The target is the bacterial large ribosomal subunit protein bL9: MQLILRADVENLGRLGEVVTVKPGYGRNYLVPQGLAMAASEANLKVFERERKKLQARMDSARAAAQDVADKLAGLALTIEVRVGENDKLYGSVTSAQIADLLAASGVEIDRKKIVLDEPIRSLGDYVVEVKLHPDVRGKVAVAVVRQGGQEEPQAPEAAEASGTAEEEAAS

The starting binder: PSAEELLSMDASEFLETVSEMSDEEFEEFLEEASPEEIAEYLIEEAENVEQIYEFMEELLDRGEFEYYREFYRAAFQ

A model of the two together, with the target as the first chain:
Amino acid sequence: MQLILRADVENLGRLGEVVTVKPGYGRNYLVPQGLAMAASEANLKVFERERKKLQARMDSARAAAQDVADKLAGLALTIEVRVGENDKLYGSVTSAQIADLLAASGVEIDRKKIVLDEPIRSLGDYVVEVKLHPDVRGKVAVAVVRQGGQEEPQAPEAAEASGTAEEEAAS
Amino acid sequence: PSAEELLSMDASEFLETVSEMSDEEFEEFLEEASPEEIAEYLIEEAENVEQIYEFMEELLDRGEFEYYREFYRAAFQ
Repeated sequence: MQLILRADVENLGRLGEVVTVKPGYGRNYLVPQGLAMAASEANLKVFERERKKLQARMDSARAAAQDVADKLAGLALTIEVRVGENDKLYGSVTSAQIADLLAASGVEIDRKKIVLDEPIRSLGDYVVEVKLHPDVRGKVAVAVVRQGGQEEPQAPEAAEASGTAEEEAAS
Repeated sequence: PSAEELLSMDASEFLETVSEMSDEEFEEFLEEASPEEIAEYLIEEAENVEQIYEFMEELLDRGEFEYYREFYRAAFQ
């Protein structure tokens, strides 16, 4: 009997091949186990439809990931932080914080998918990459800015009284 | 490895790891992960359709015929 393989079967053939087997082997093992189907034009069409359906589901998952990437490209996240000297953060901006802000903007992303090798420790504009799919990378603009109303150091006093003498004594 | 660890891998690494498991380890994995969970994982993480069929082949090679039917239903629905 001729069969279409629905999986690779060792020593028989590969997925999608038409093979000829003894009728008992086909009827009592391959077909009942879902490993093969009768080689007919109708069953070939069933096999092709199933493979196309699986491919369509995978393509839909990729397309959904691309839609998220497009949304990320249209976002600009602003993170207000407290800063110390030289615009260094008291802490850092982590992937978890970025994930929380994305969720607040309506984009749910697992923080493990956010590509951030090291936490952000300085003010500035950043582009953070997100792994959305094996073939899809999203990019989101992140602006790390000084928290509004944060007082700056009193620069006139530092320039006048303590700067020169104190600095040399400290060295 | 736990089911959570396995389903966090790239699809290629997952398939390699699963192929190297003992039958006992594989059975434990199938007890921890549902056919629906594995199907969803592969739909989202596989690079091509062949990797999904590769997992199906692993199920058949180990004689996991009932799990194969449930996985097939989840993946093709």

All structures and effects on binding described here were computed by a prediction model, not measured in a laboratory.

## Candidate 1

E47W/Y53M/Q77Y ranked lower than the starting design, our first template. Binder Y53 had rested against target L15 and L54, while binder E47 and Q77 only grazed the surface. The variant could not be placed reliably. Losing the ring between two leucines may have hurt, but so may either new aromatic.

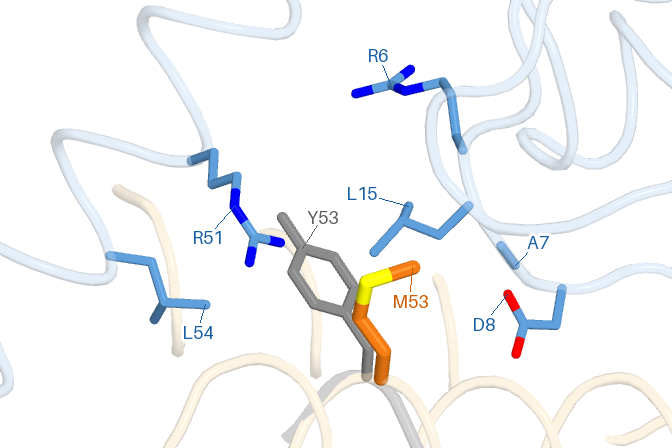
Y53M overlaid on the earlier pose near target L15, R51 and L54, with the old side chain gray, the new one orange and target residues blue. Throughout, dashed lines are the polar contacts of just the one model drawn; the text goes by what most predictions agree on, which may be fewer bonds.

## Candidate 2

Y53W/L60A/F65L was predicted to weaken binding. It enlarged the binder's ring at 53 and shrank L60 and F65, which had touched target L35 and Q33, respectively. With no dependable pose, crowding at one spot could not be told from lost contact at the others.

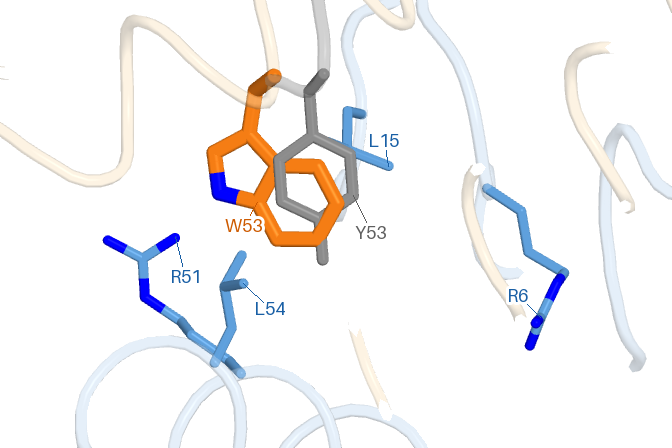
Y53W with target R6, L15, R51 and L54.

## Candidate 3

With N48M/V49A/Y72F, predicted affinity decreased. Binder N48 had been peripheral, but V49 lay against target L54, Q55 and M58, and Y72 hydrogen-bonded to target R6 and E50. Alanine offers less nonpolar surface and phenylalanine lacks the hydroxyl. Either loss could have mattered, though the new pose was too uncertain to say.

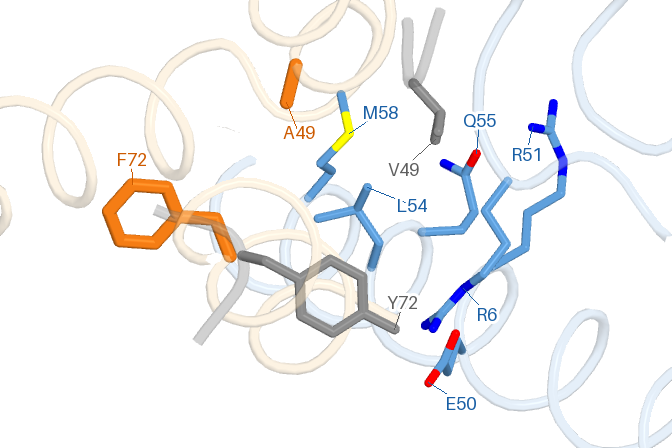
V49A and Y72F overlaid on the earlier pose, with target R6, E50, L54 and M58.

## Candidate 4

I43Y/E44D/A74Y was predicted to be deleterious. Binder I43 had nestled against target R57 and M58, the backbone of A74 hydrogen-bonded to that same arginine, and E44 skimmed target H133 and P134. Two bulky rings might have crowded the arginine, but no trustworthy complex emerged to show it.

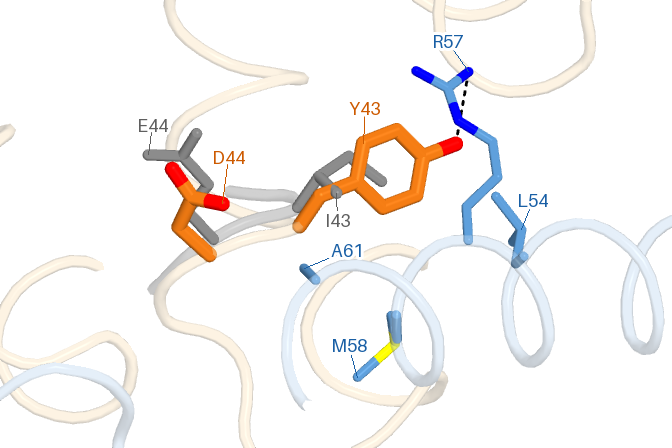
I43Y and E44D with target L54, R57, M58 and A61.

## Candidate 5

E44S ranked higher and became the template. Like the glutamate, the serine on the binder's fourth helix only brushed target H133 and P134, now adding A61. Elsewhere, binder V49 gained contact with target R51. A small, uncharged side chain may have settled more easily at this edge, although such light contacts explained little.

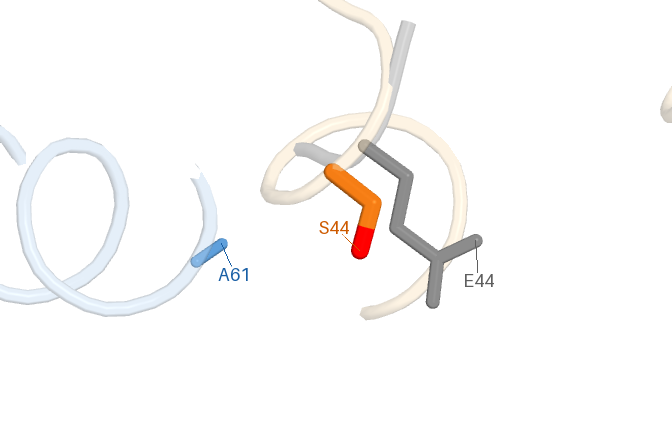
E44S beside target A61.

## Candidate 6

The modelled interaction got much weaker with I52K/Y53E/E57D. Binder I52 had covered target L54 and M58, and Y53 had met target L15; E57 lay marginally against target D8 and stayed acidic. No reliable pose remained. Burying charges against nonpolar side chains is costly, so the first two swaps were the likelier causes.

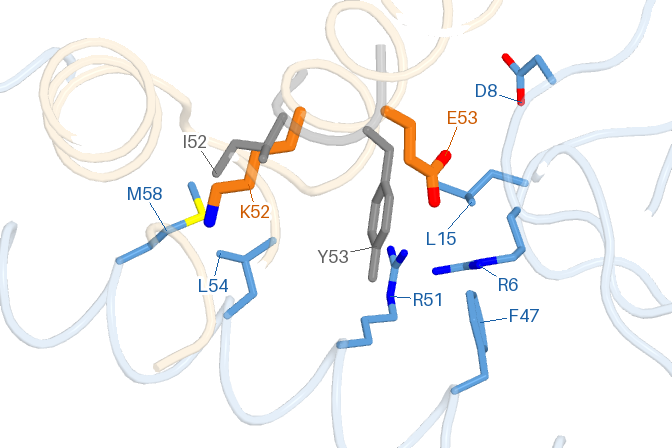
Y53E and I52K overlaid on the earlier pose, with target L15, F47, L54 and M58.

## Candidate 7

A46V, on its own, was predicted to weaken binding. The alanine sat in a binder loop, just within reach of target M58 and P134, and the valine variant had no well-defined placement. Perhaps the branched side chain lacked room or strained the loop leading into the fifth helix.

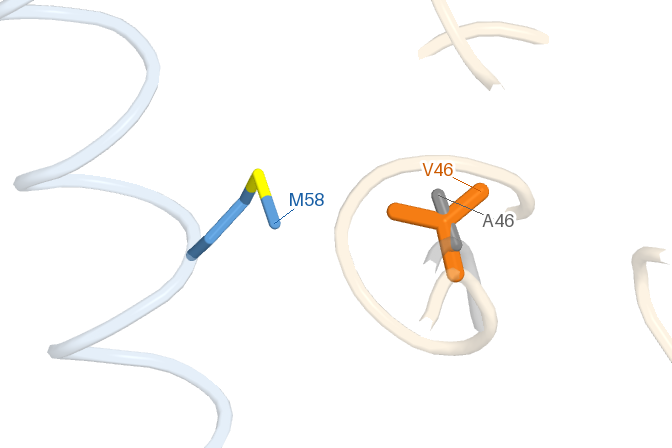
A46V beside target M58.

## Candidate 8

D61Q was predicted to be neutral, and the template stayed as it was. Neither residue at this position on the binder's fifth helix held a consistent target contact. Binder V49 lost its contact with target R51, which suggested that this contact alone was not decisive.

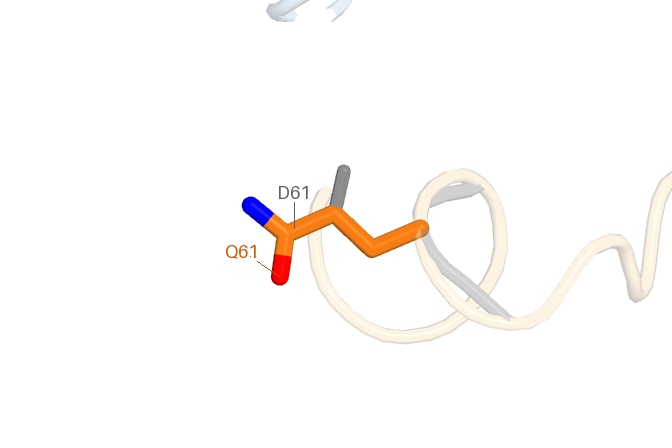
D61Q, with the old binder overlaid on the new pose and no target residue close enough to draw.

## Candidate 9

Predicted affinity decreased with E50L. The binder's E50 had formed a salt bridge with target R51, whereas the leucine leaned on target L15. Since this was the only swap, it suggested that the charge pair was worth more here than the nonpolar contact that replaced it.

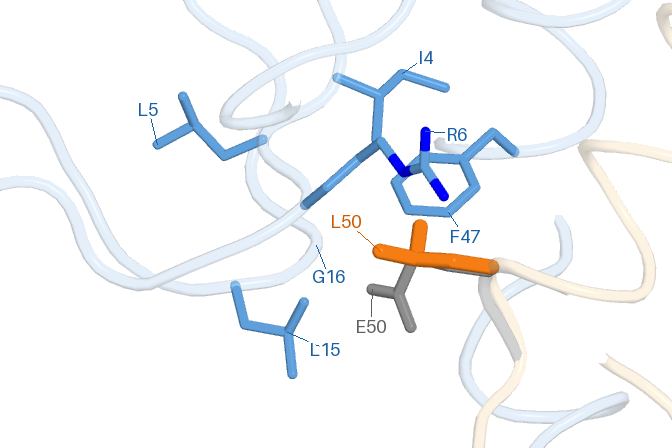
E50L near target R6, L15 and F47, with the old binder overlaid on the new pose.

## Candidate 10

I43G/Y72K/F76L ranked far lower. Binder I43 had contacted target L54, R57 and M58, and Y72 had hydrogen-bonded to target E50. Binder F76 had lain across target E50 and L54, its backbone bonded to target K53. The variant's position was unresolved. Glycine and leucine both removed nonpolar surface around target L54, plausibly more than any charge pairing by lysine could repay.

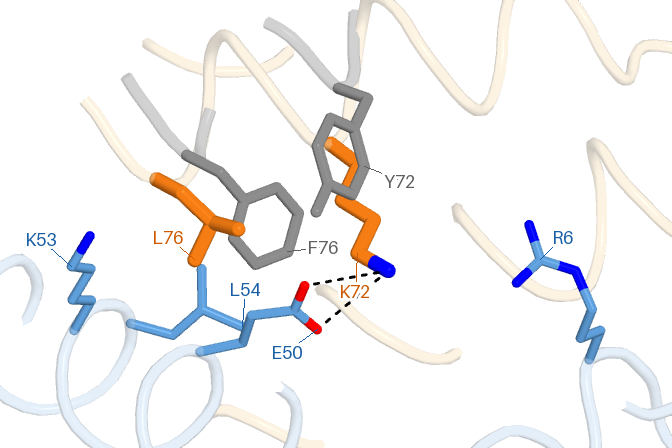
F76L and Y72K with target R6, E50, K53 and L54.

## Candidate 11

E57Y/Y68M/Y72W was predicted to be deleterious. Binder E57 had only grazed target D8, and Y68 target R6 and G34, while Y72 supplied the hydrogen bond to target E50. Tryptophan may have been unable to reproduce that bond, but without a credible pose the three swaps could not be separated.

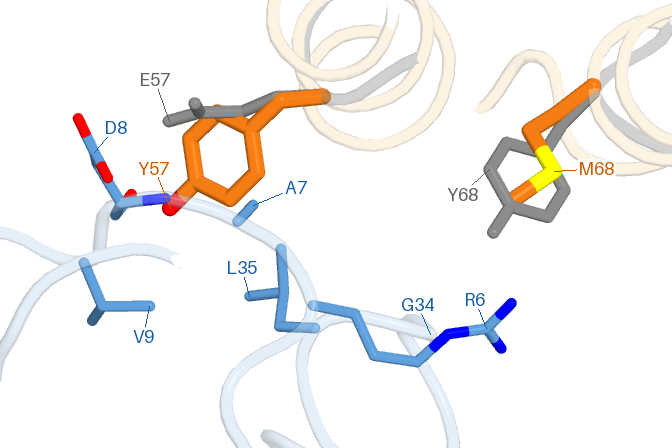
E57Y and Y68M overlaid on the earlier pose, with target R6, D8, G34 and L35.

## Candidate 12

D61Q/F65R was predicted to strengthen binding, and both swaps entered the template. Binder F65 had touched target Q33, yet neither R65 nor Q61 made a lasting contact. Because D61Q alone had been neutral in the same template, the gain probably came from F65R, alone or in combination. The contacts did not explain it, though arginine generally tolerates solvent better than phenylalanine.

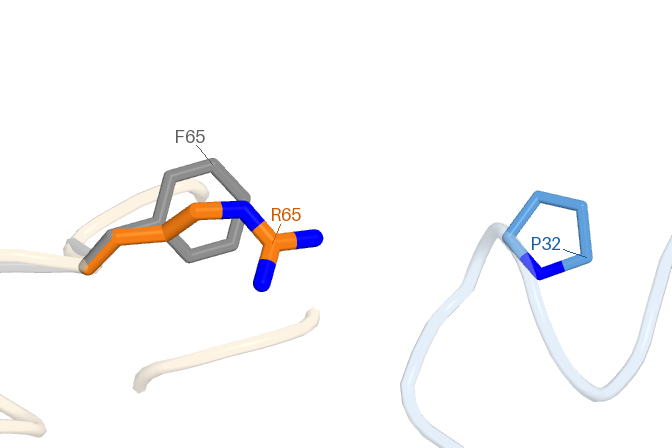
F65R near target P32, with the old binder overlaid on the new pose.

## Candidate 13

With Y53F/Y72L, the modelled interaction got weaker. Binder Y53 had reached target L15, F47 and L54; phenylalanine kept the leucines but lost F47. Binder Y72 had lain against target E50 and hydrogen-bonded to it, whereas leucine merely skimmed target R6. Losing that polar bond was a plausible cause, as was the reduced contact at 53.

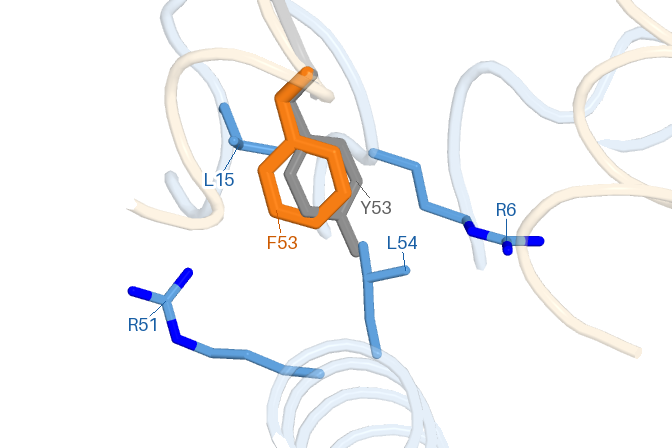
Y53F with target R6, L15, R51 and L54, the old binder overlaid on the new pose.

## Candidate 14

I52V/Y72R/A75V was predicted to be beneficial and was carried forward. On the binder's sixth helix, R72 replaced the hydrogen bond to target E50 with a salt bridge. Binder V75 kept the backbone bond to target R57 and added contact with target L54. Meanwhile, binder V52 held target L54 but lost M58, and binder I43 lost target L54.

The charge pair and the added nonpolar contact may have outweighed those losses, but neither was tested alone. Lysine at 72 had accompanied a large predicted drop, so a positive charge there was no guarantee.

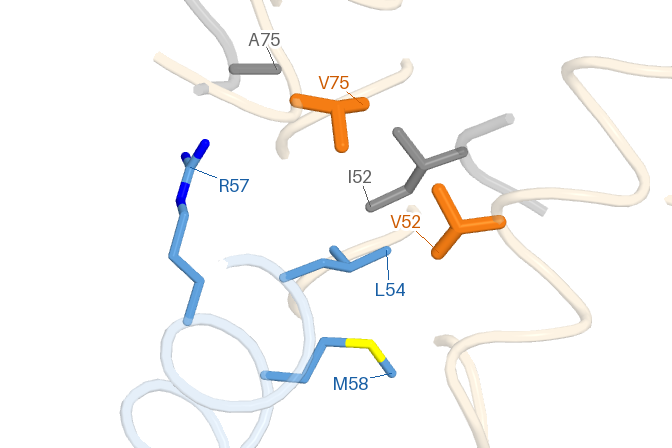
I52V and A75V with target L54, R57 and M58.

## Candidate 15

Predicted affinity increased with E5D/E57A/L59P, which became the template. Binder D5 picked up a faint contact with target K112, where E5 had no steady partner. Binder E57 had grazed target D8, while alanine grazed target L35 instead. Position 59 had no regular target contact before or after. Elsewhere, binder V49, V52 and Y53 regained contact with target R51, M58 and F47, respectively.

Removing an acid near target D8 may have eased repulsion, and proline, which disrupts helices, may have shifted the fifth helix. No swap could be credited individually.

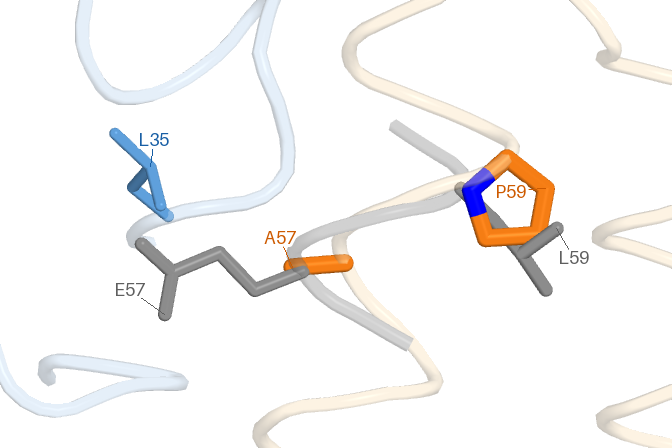
E57A and L59P near target L35, with the old binder overlaid on the new pose.

## The resulting design

The best design overall was candidate 15: PSAEDLLSMDASEFLETVSEMSDEEFEEFLEEASPEEIAEYLISEAENVEQVYEFMAEPLQRGEREYYREFRRAVFQ

It carried E5D/E44S/I52V/E57A/L59P/D61Q/F65R/Y72R/A75V, ranked far higher than the start and had a confidently predicted interface.

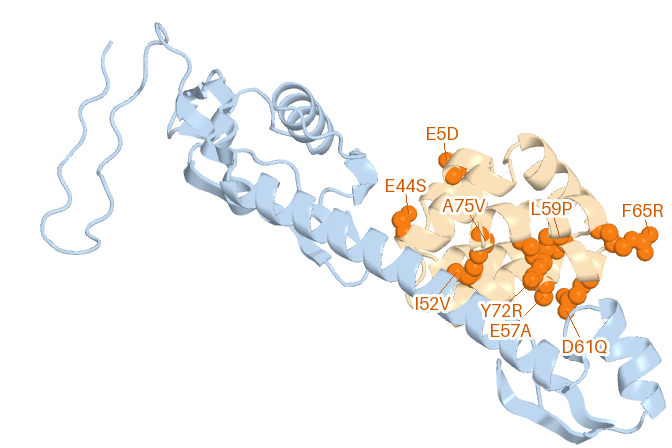
The final complex, with the target pale blue, the binder pale orange and side chains that differ from the start as orange spheres.

## What the predictions favored

The predictions favored nonpolar cover for the target helix bearing L54 and M58, supplied by binder I43, V49, V52, V75 and F76. Binder Y53 linked target L54 to L15 and F47. Every candidate that replaced this tyrosine ranked lower, though always with other swaps present.

Around that core, they favored complementary charges: an acid at binder 50 for target R51, the best-isolated case, and arginine at binder 72 for target E50, despite its closeness to target R6. Binder E45 paired with target K113 and Y68 hydrogen-bonded to target R6. The backbone of binder residues 74 to 77 bonded to target R57 and K53.

At the edges, the higher-ranked designs had serine at binder 44, alanine at 46 and 57, and arginine at 65. The predictions argued against valine at 46 and leucine at 50 and, less directly, against charges at 52 and 53 or stripping nonpolar bulk from 43, 49 and 76.